# Designing a minibinder for a Spy/CpxP family chaperone

The target is a Spy/CpxP family protein refolding chaperone from Marinagarivorans algicola.

Target sequence: MNMKQASAAFLATTALSFGLAGFTTQAIAKPYMDSHDKAHQCENRKAKKANKHLKRMTKQLNLTEQQVAAIKAIYEEDRIERTIIQSHSKRNGLMALDPGAPDYQEQVEAIAAKRAKAVESHILRRAQTMTKIHELLTPEQQVLASQHKARRLERLDR

Starting binder sequence: GEETEKELDKLREEFFALEDDADERLDKVDDSDEDEVLDELLKFRDEMKEFFKKHFSDEMNDAFEEYYEFEYGDFGLDDLLDFDFAEFIKEFLN

Backbone model:
């Protein structure tokens, strides 16, 4: 088992348990965010940003129109799959549990296991997307992508 | 209540303004100039961190840092502007 993956899932659960002190929006934020007008506005913004991201990628890698269309389809498949997973894995986090309940420890362990599995699935899905895109590229484009990735990693390491 | 919804609306609009400003700056740089593109993306990352620091508790900021690292840290800055503020708040509150 990857201890860092389990630690990240546990840390995320703990952080959600402590966050937003004095900010009580859960019951109101969910209906508000799910309204038809707000959902449509957010979807339009996402589409605009995805198009701009793909335009930059096209210029950096000299992508053909056929490659752009294929990459767009791969991203849409990933987005749809991610949305389905998130809707099925809605979590009441640690804050929903009663520490005094007789089965508290069992409930905590169940949350941790479910979160660890979600992290594993997320990483594997993202790696599949990276592989699909890589396989669409020519050898020359693969070199360009590797150079851009190395540059980004160097900047993120700061 | 209605006041909480108004506060969330203000925060979302303020965040969208930060995104739009970063997006406009990125539109002005040559996409083939990776250093300039990365400079603008890192600047927006810092603006996002400051936004959350300004408006949310330390615990929420810790959650934001982990959520960002989980969703975007392994896969680079290219997805930075794909951050969904409304979805993050919804997930955090659940």
């Amino acid at each position: 088992m990857n201890m860092k993956q389990a630690s990240a899932a546990f840390l995320a659960t703990t952080a959600l348990s402590f966050g937003l002190a004095g900010f009580t929006t859960q019951a109101i934020a969910k209906p508000y965010m799910d309204s038809h007008d707000k959902a449509h506005q957010c979807e339009n913004r996402k589409a605009k940003k995805a198009n701009k991201h793909l335009k930059r990628m096209t210029k950096q890698l000299n992508l053909t129109e056929q490659q752009v269309a294929a990459i767009k389809a791969i991203y849409e498949e990933d987005r749809i799959e991610r949305t389905i997973i998130q809707s099925h894995s809605k979590r009441n986090g640690l804050m929903a549990l009663d520490p005094g309940a007789p089965d508290y420890q069992e409930q905590v362990e169940a949350i941790a296991a479910k979160r660890a599995k979600a992290v594993e699935s997320h990483i594997l899905r993202r790696a599949q997307t990276m592989t699909k895109i890589h396989e669409l590229l020519t050898p020359e484009q693969q070199v360009l992508a590797s150079q851009h990735k190395a540059r980004r990693l160097e900047r993120l390491d700061r | 209540g209605e006041e909480t919804e108004k506060e969330l609306d203000k925060l979302r609009e303020e965040f969208f303004a930060l995104e739009d400003d970063a997006d406009e700056r990125l539109d002005k740089v040559d996409d083939s100039d990776e250093d300039e593109v990365l400079d603008e993306l890192l600047k927006f990352r810092d603006e996002m961190k400051e936004f959350f620091k300004k408006h949310f508790s330390d615990e929420m900021n810790d959650a934001f840092e982990e959520y960002y690292e989980f969703e975007y840290g392994d896969f680079g800055l290219d997805d930075l502007l794909d951050f969904d503020f409304a979805e993050f708040i919804k997930e955090f509150l659940n």

All structures and changes in binding described here come from computation, not measurement.

Trial 1. With D9E/L26W/E59D/L77F in place, the binder is predicted to underperform the starting design, which remains the baseline. In that design, binder D9 forms a salt bridge with target K38, L26 grazes target R56, L77 rests against target L156, and E59 has no stable contact. The variant cannot be placed reliably, so its new contacts are unknown. The larger aromatic rings may crowd the interface, but no single replacement can be blamed.

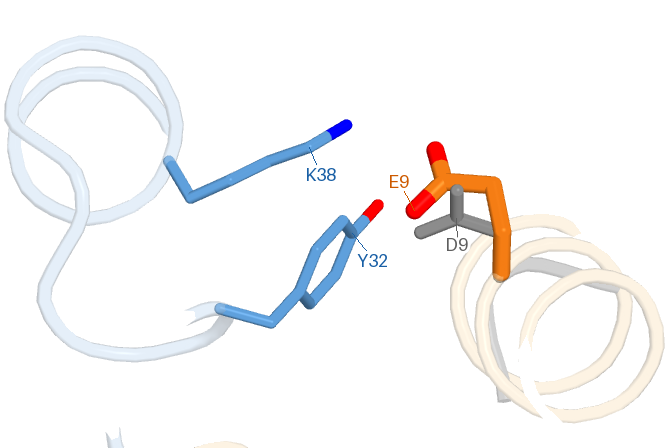
D9E overlaid on the earlier pose near target Y32 and K38, with the old side chain gray, the new one orange and target residues blue. Throughout, dashed lines are the polar contacts of just the one model drawn; the text follows the consensus of the predictions, so the two can differ.

Trial 2. The predicted affinity for E19R/D20Y/D39E/G73A is compromised, and the baseline stays. Binder E19 normally pairs with target R45 and K49, D20 with R45, and D39 with R155, while G73 just brushes L156. The variant has no dependable pose. Reversing one negative charge and removing its neighbor, both facing a positive patch, is a plausible cause.

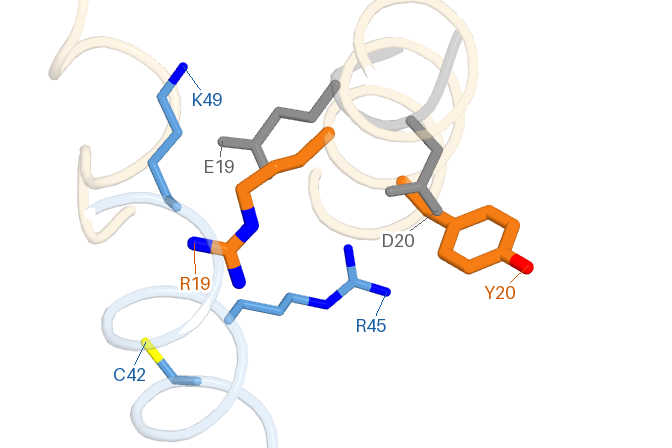
E19R and D20Y with target C42, R45 and K49.

Trial 3. Following E59Q/E71G, modelled binding is essentially unaltered, and neither replacement is kept. Binder position 59 goes from no stable contact to a faint touch on target M1. At position 71, a salt bridge with target R82 gives way to a backbone hydrogen bond with R126. The pose shifts and binder E34 gains a salt bridge with target R151, which may offset the loss.

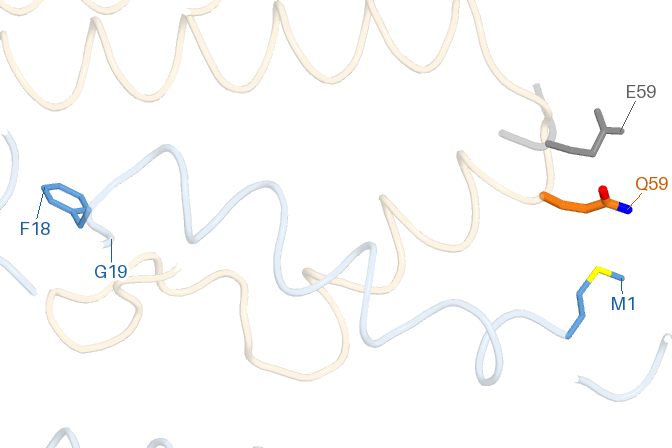
E59Q with target M1, F18 and G19.

Trial 4. The computed call for N94Q is no change, so the baseline stands. Binder N94, the last residue of the chain, only skims target R91, and the longer glutamine finds no lasting partner. Although the pose moves, this end of the binder seems to contribute little.

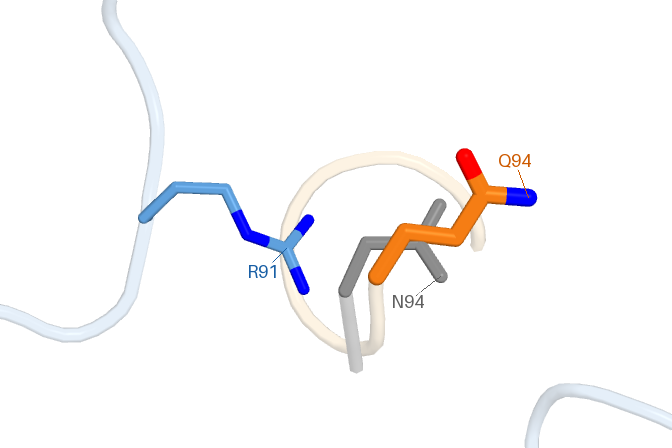
N94Q near target R91, with the old binder overlaid on the new pose.

Trial 5. With R12V/E91I in place, the binder is expected to match the baseline, and the pair is set aside. Binder R12, in helix 1, lies against target K38 despite their like charges. Valine keeps the contact without the repulsion, while position 91 trades a light touch on target Q86 for light touches on T13 and S89. In the shifted pose, binder E13 takes over the K38 salt bridge from D9, and E71 loses its bridge to target R82. Gains and losses may cancel.

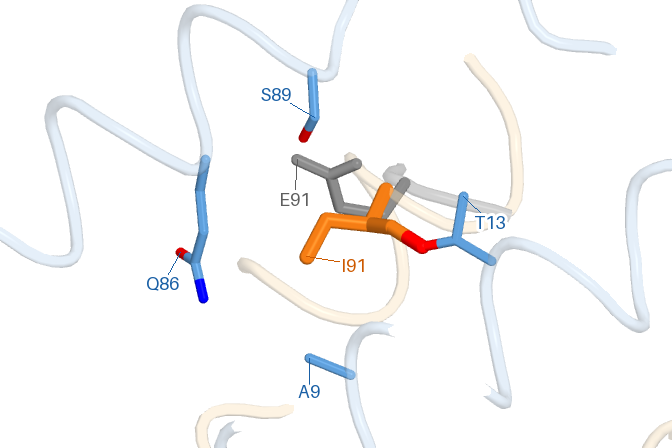
E91I with target A9, T13, Q86 and S89.

Trial 6. Predicted affinity for F16Y is unaltered, and the baseline keeps its phenylalanine. Binder F16, in helix 1, lies against target R45. Tyrosine preserves that contact, reaches target Q41 and adds a backbone hydrogen bond with R45. Either ring can lie along an arginine side chain, and the extra contacts bring no evident benefit.

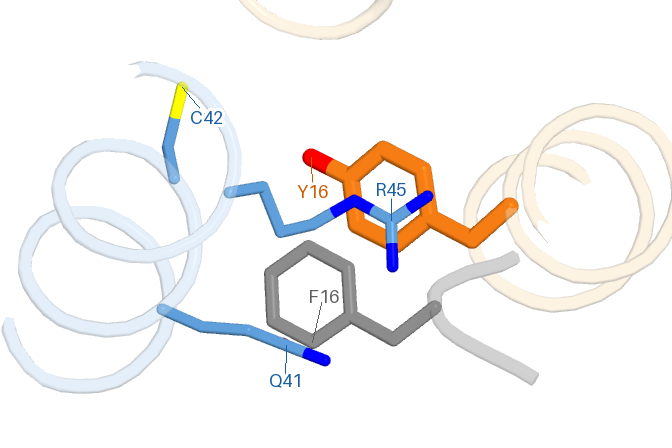
F16Y with target Q41, C42 and R45.

Trial 7. Following E34I, predicted binding is enhanced, and this variant becomes the baseline. Binder E34, in helix 2, touches and hydrogen-bonds to target H148. Isoleucine gives up the bond but nestles against both H148 and Q60. The pose shifts, breaking the salt bridges from binder D31 to target K59 and from binder D79 to target R126. Because the replacement comes alone, it earns the credit, probably because a branched nonpolar side chain is cheaper to bury here than a charge.

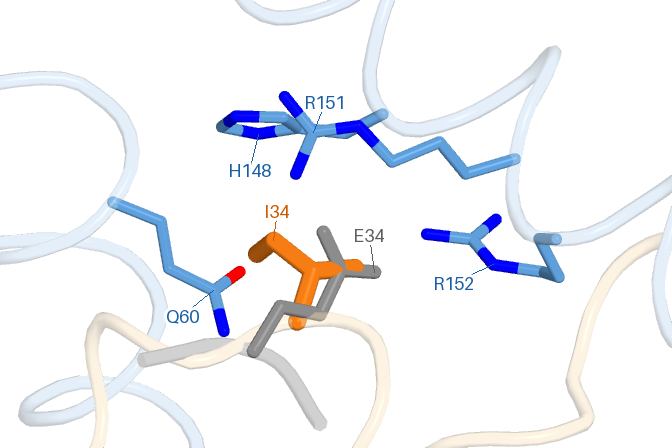
E34I with target Q60, H148, R151 and R152.

Trial 8. The computed call for F16A/E19H/E71D/F75H is a large loss, and all are discarded. In the baseline, binder F16 covers target Q41 and R45, E19 pairs with R45 and K49, E71 engages R82, Q86 and R126, and F75 leans on R126 and M130. No trustworthy pose emerges for the variant. Stripping a ring and a charge from around R45 may be costly, although the changes at 71 and 75 could also contribute.

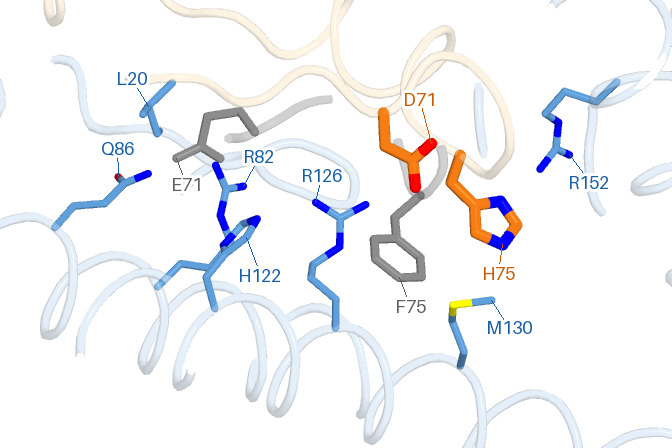
F75H and E71D overlaid on the earlier pose, with target residues including R82, Q86, R126 and M130.

Trial 9. With F16M/G76T in place, the binder is predicted to fall short of the baseline, which is retained. Methionine at binder position 16 still meets target R45 but no longer Q41, and loop position 76 has no stable contact before or after. As the pose moves, binder I34 leaves target Q60 and binder E71 loses its salt bridge with target R82. Either the missing ring or a less flexible loop could be responsible.

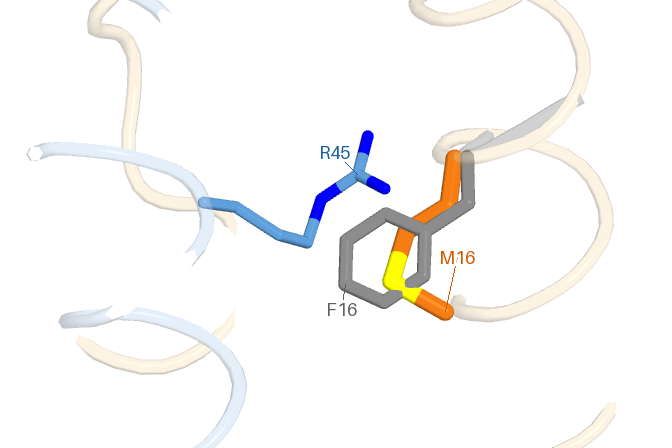
F16M beside target R45, with the old binder overlaid on the new pose.

Trial 10. Modelled affinity for L38T/F70L/F92Y is improved, and all three enter the baseline. In binder helix 2, L38 lies against target R151, R152 and R155. The smaller, polar threonine keeps the latter two and hydrogen-bonds to R152. In helix 3, L70 holds target V119 and H122 as phenylalanine did, though without the backbone hydrogen bond to H122. Position 92 exchanges a backbone hydrogen bond with target N92 for contact with R91. A hydroxyl suits arginine-rich surroundings, but the contributions cannot be separated.

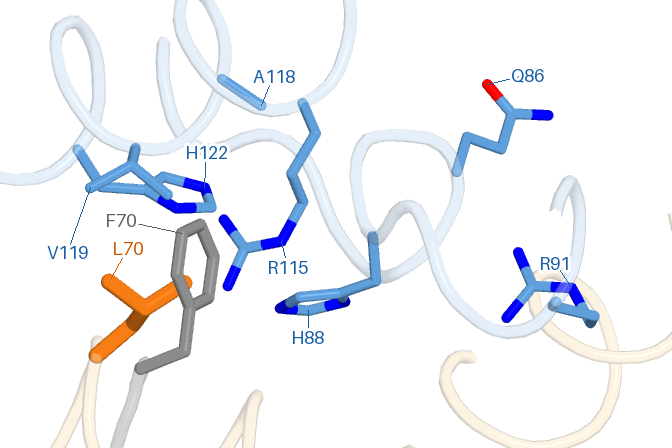
F70L with target residues including R115, A118, V119 and H122.

Trial 11. Following Y67S/F75R/A86S/E91D, computed binding is about the same, and the baseline stays. Binder position 75 gives up target M130 and puts a positive charge near R126. Position 86 loses target Y32, position 91 loses its hydrogen bond to Q86, and position 67 remains marginal. These changes look unfavorable, so the contacts do not explain the even result.

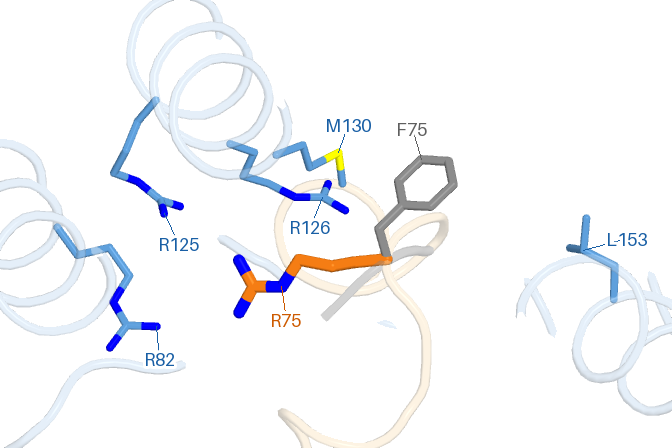
F75R with target R82, R125, R126, M130 and L153.

Trial 12. The predicted call for F56Y/A86S/K90Q is a large loss, and none is carried forward. Binder A86 touches target Y32, whereas F56 and K90 have no stable target contact, and the variant cannot be positioned with confidence. A86S was tolerated in the previous combination, so suspicion falls on the other replacements, perhaps acting through the binder's own fold.

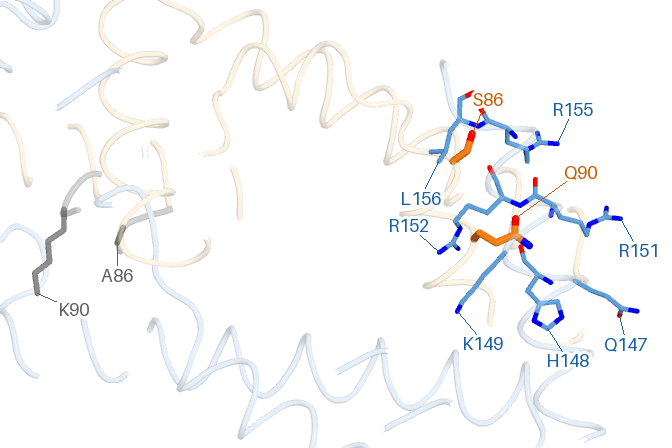
A86S and K90Q overlaid on the earlier pose, with target residues including H148, R151, R152 and R155.

Trial 13. With F75G/E91A in place, the binder is expected to outbind the baseline, and takes its place. Glycine at binder loop position 75 abandons target M130 and only brushes R152 and L156. In helix 4, position 91 moves from target I84 and Q86 to I85, a nonpolar partner suited to alanine. The pose shifts so that binder Y67 meets target I85 and H88, while binder L70 gains target I84 and loses H122. Smaller side chains may let the binder settle differently, though neither replacement is tested alone.

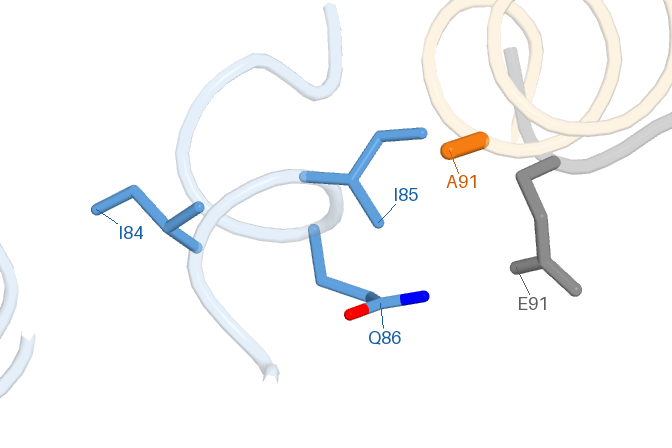
E91A with target I84, I85 and Q86.

Trial 14. Predicted affinity for A91E/Y92F is unaltered, so the baseline keeps A91 and Y92. Both replacements restore starting residues. Binder position 91 moves from target I85 back to Q86, and position 92 loses its hold on target K90. Binder Y67 lets go of target I85 and H88, but new salt bridges from binder E66 and E71 to target R91 and R125 may compensate. This suggests that neither A91 nor Y92 is essential.

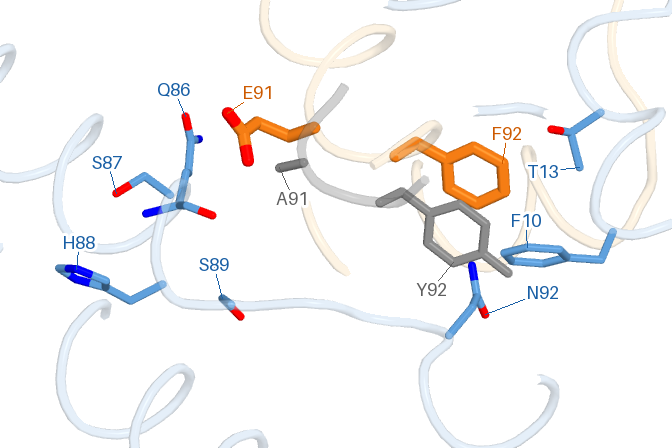
Y92F and A91E with target residues including Q86, S87, H88 and N92.

Trial 15. Following F16Y/L77P/L81D/A91N, modelled binding is enhanced, and the variant becomes the baseline. Binder L81 hardly reaches target K49, but aspartate sits against K49, A50 and H53 and hydrogen-bonds to H53. N91 trades target I85 for a hydrogen bond with Q86. Y16 stays on target R45, while P77 gives up weak contacts with R152 and L156. F16Y made no difference alone earlier, which points toward the others. An acid suits the basic patch facing position 81, but its effect is not isolated.

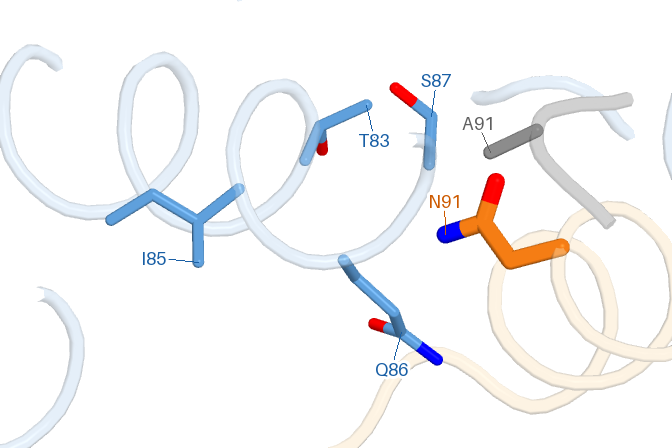
A91N with target T83, I85, Q86 and S87.

The best design overall is this last baseline, which differs from the start by F16Y/E34I/L38T/F70L/F75G/L77P/L81D/E91N/F92Y. It is predicted to bind far better than the starting design, and its interface is modelled with confidence.

Final binder sequence: GEETEKELDKLREEFYALEDDADERLDKVDDSDIDEVTDELLKFRDEMKEFFKKHFSDEMNDAFEEYYELEYGDGGPDDLDDFDFAEFIKNYLN

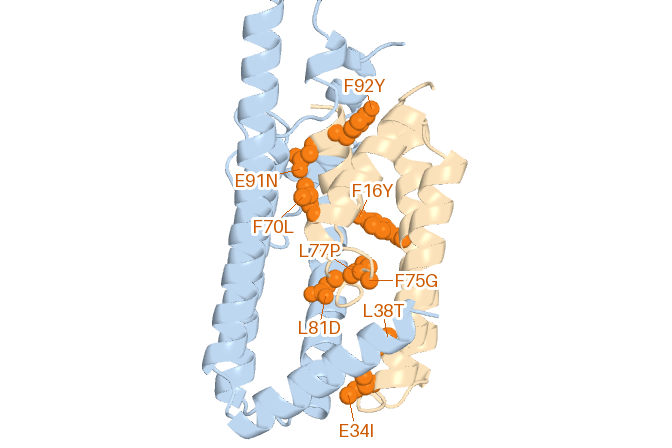
The final complex, with the target pale blue, the binder pale orange and side chains that differ from the start shown as orange spheres.

Against this strongly basic surface, the predictions favor a binder rich in acidic side chains. In helix 1, binder D9 pairs with target K38, E19 and D20 with R45, and D23 and D27 with K52. Binder D35 and D39 meet target R155, E66 meets R115, and E71 meets R82 and R125. In the later loop, binder D79 and D84 pair with target R56 and K46, and D81 sits by K49 and H53.

Among these charges, the predictions favor well-placed neutral side chains. The clearest case is isoleucine at binder position 34, against target Q60 and H148. They also support an aromatic ring at 16 against target R45. With less certainty, since these arrived in groups, they favor threonine at 38 by target R152, leucine at 70 against V119 and H122, glycine at 75, and asparagine at 91 by Q86.

The predictions argue against removing the ring at binder position 16 or the negative charges at 19 and 20, and for caution with added bulk at 26 and 77 or changes at 56 and 90. Each of these warnings rests on combined replacements, so it marks a risk and not an established cause.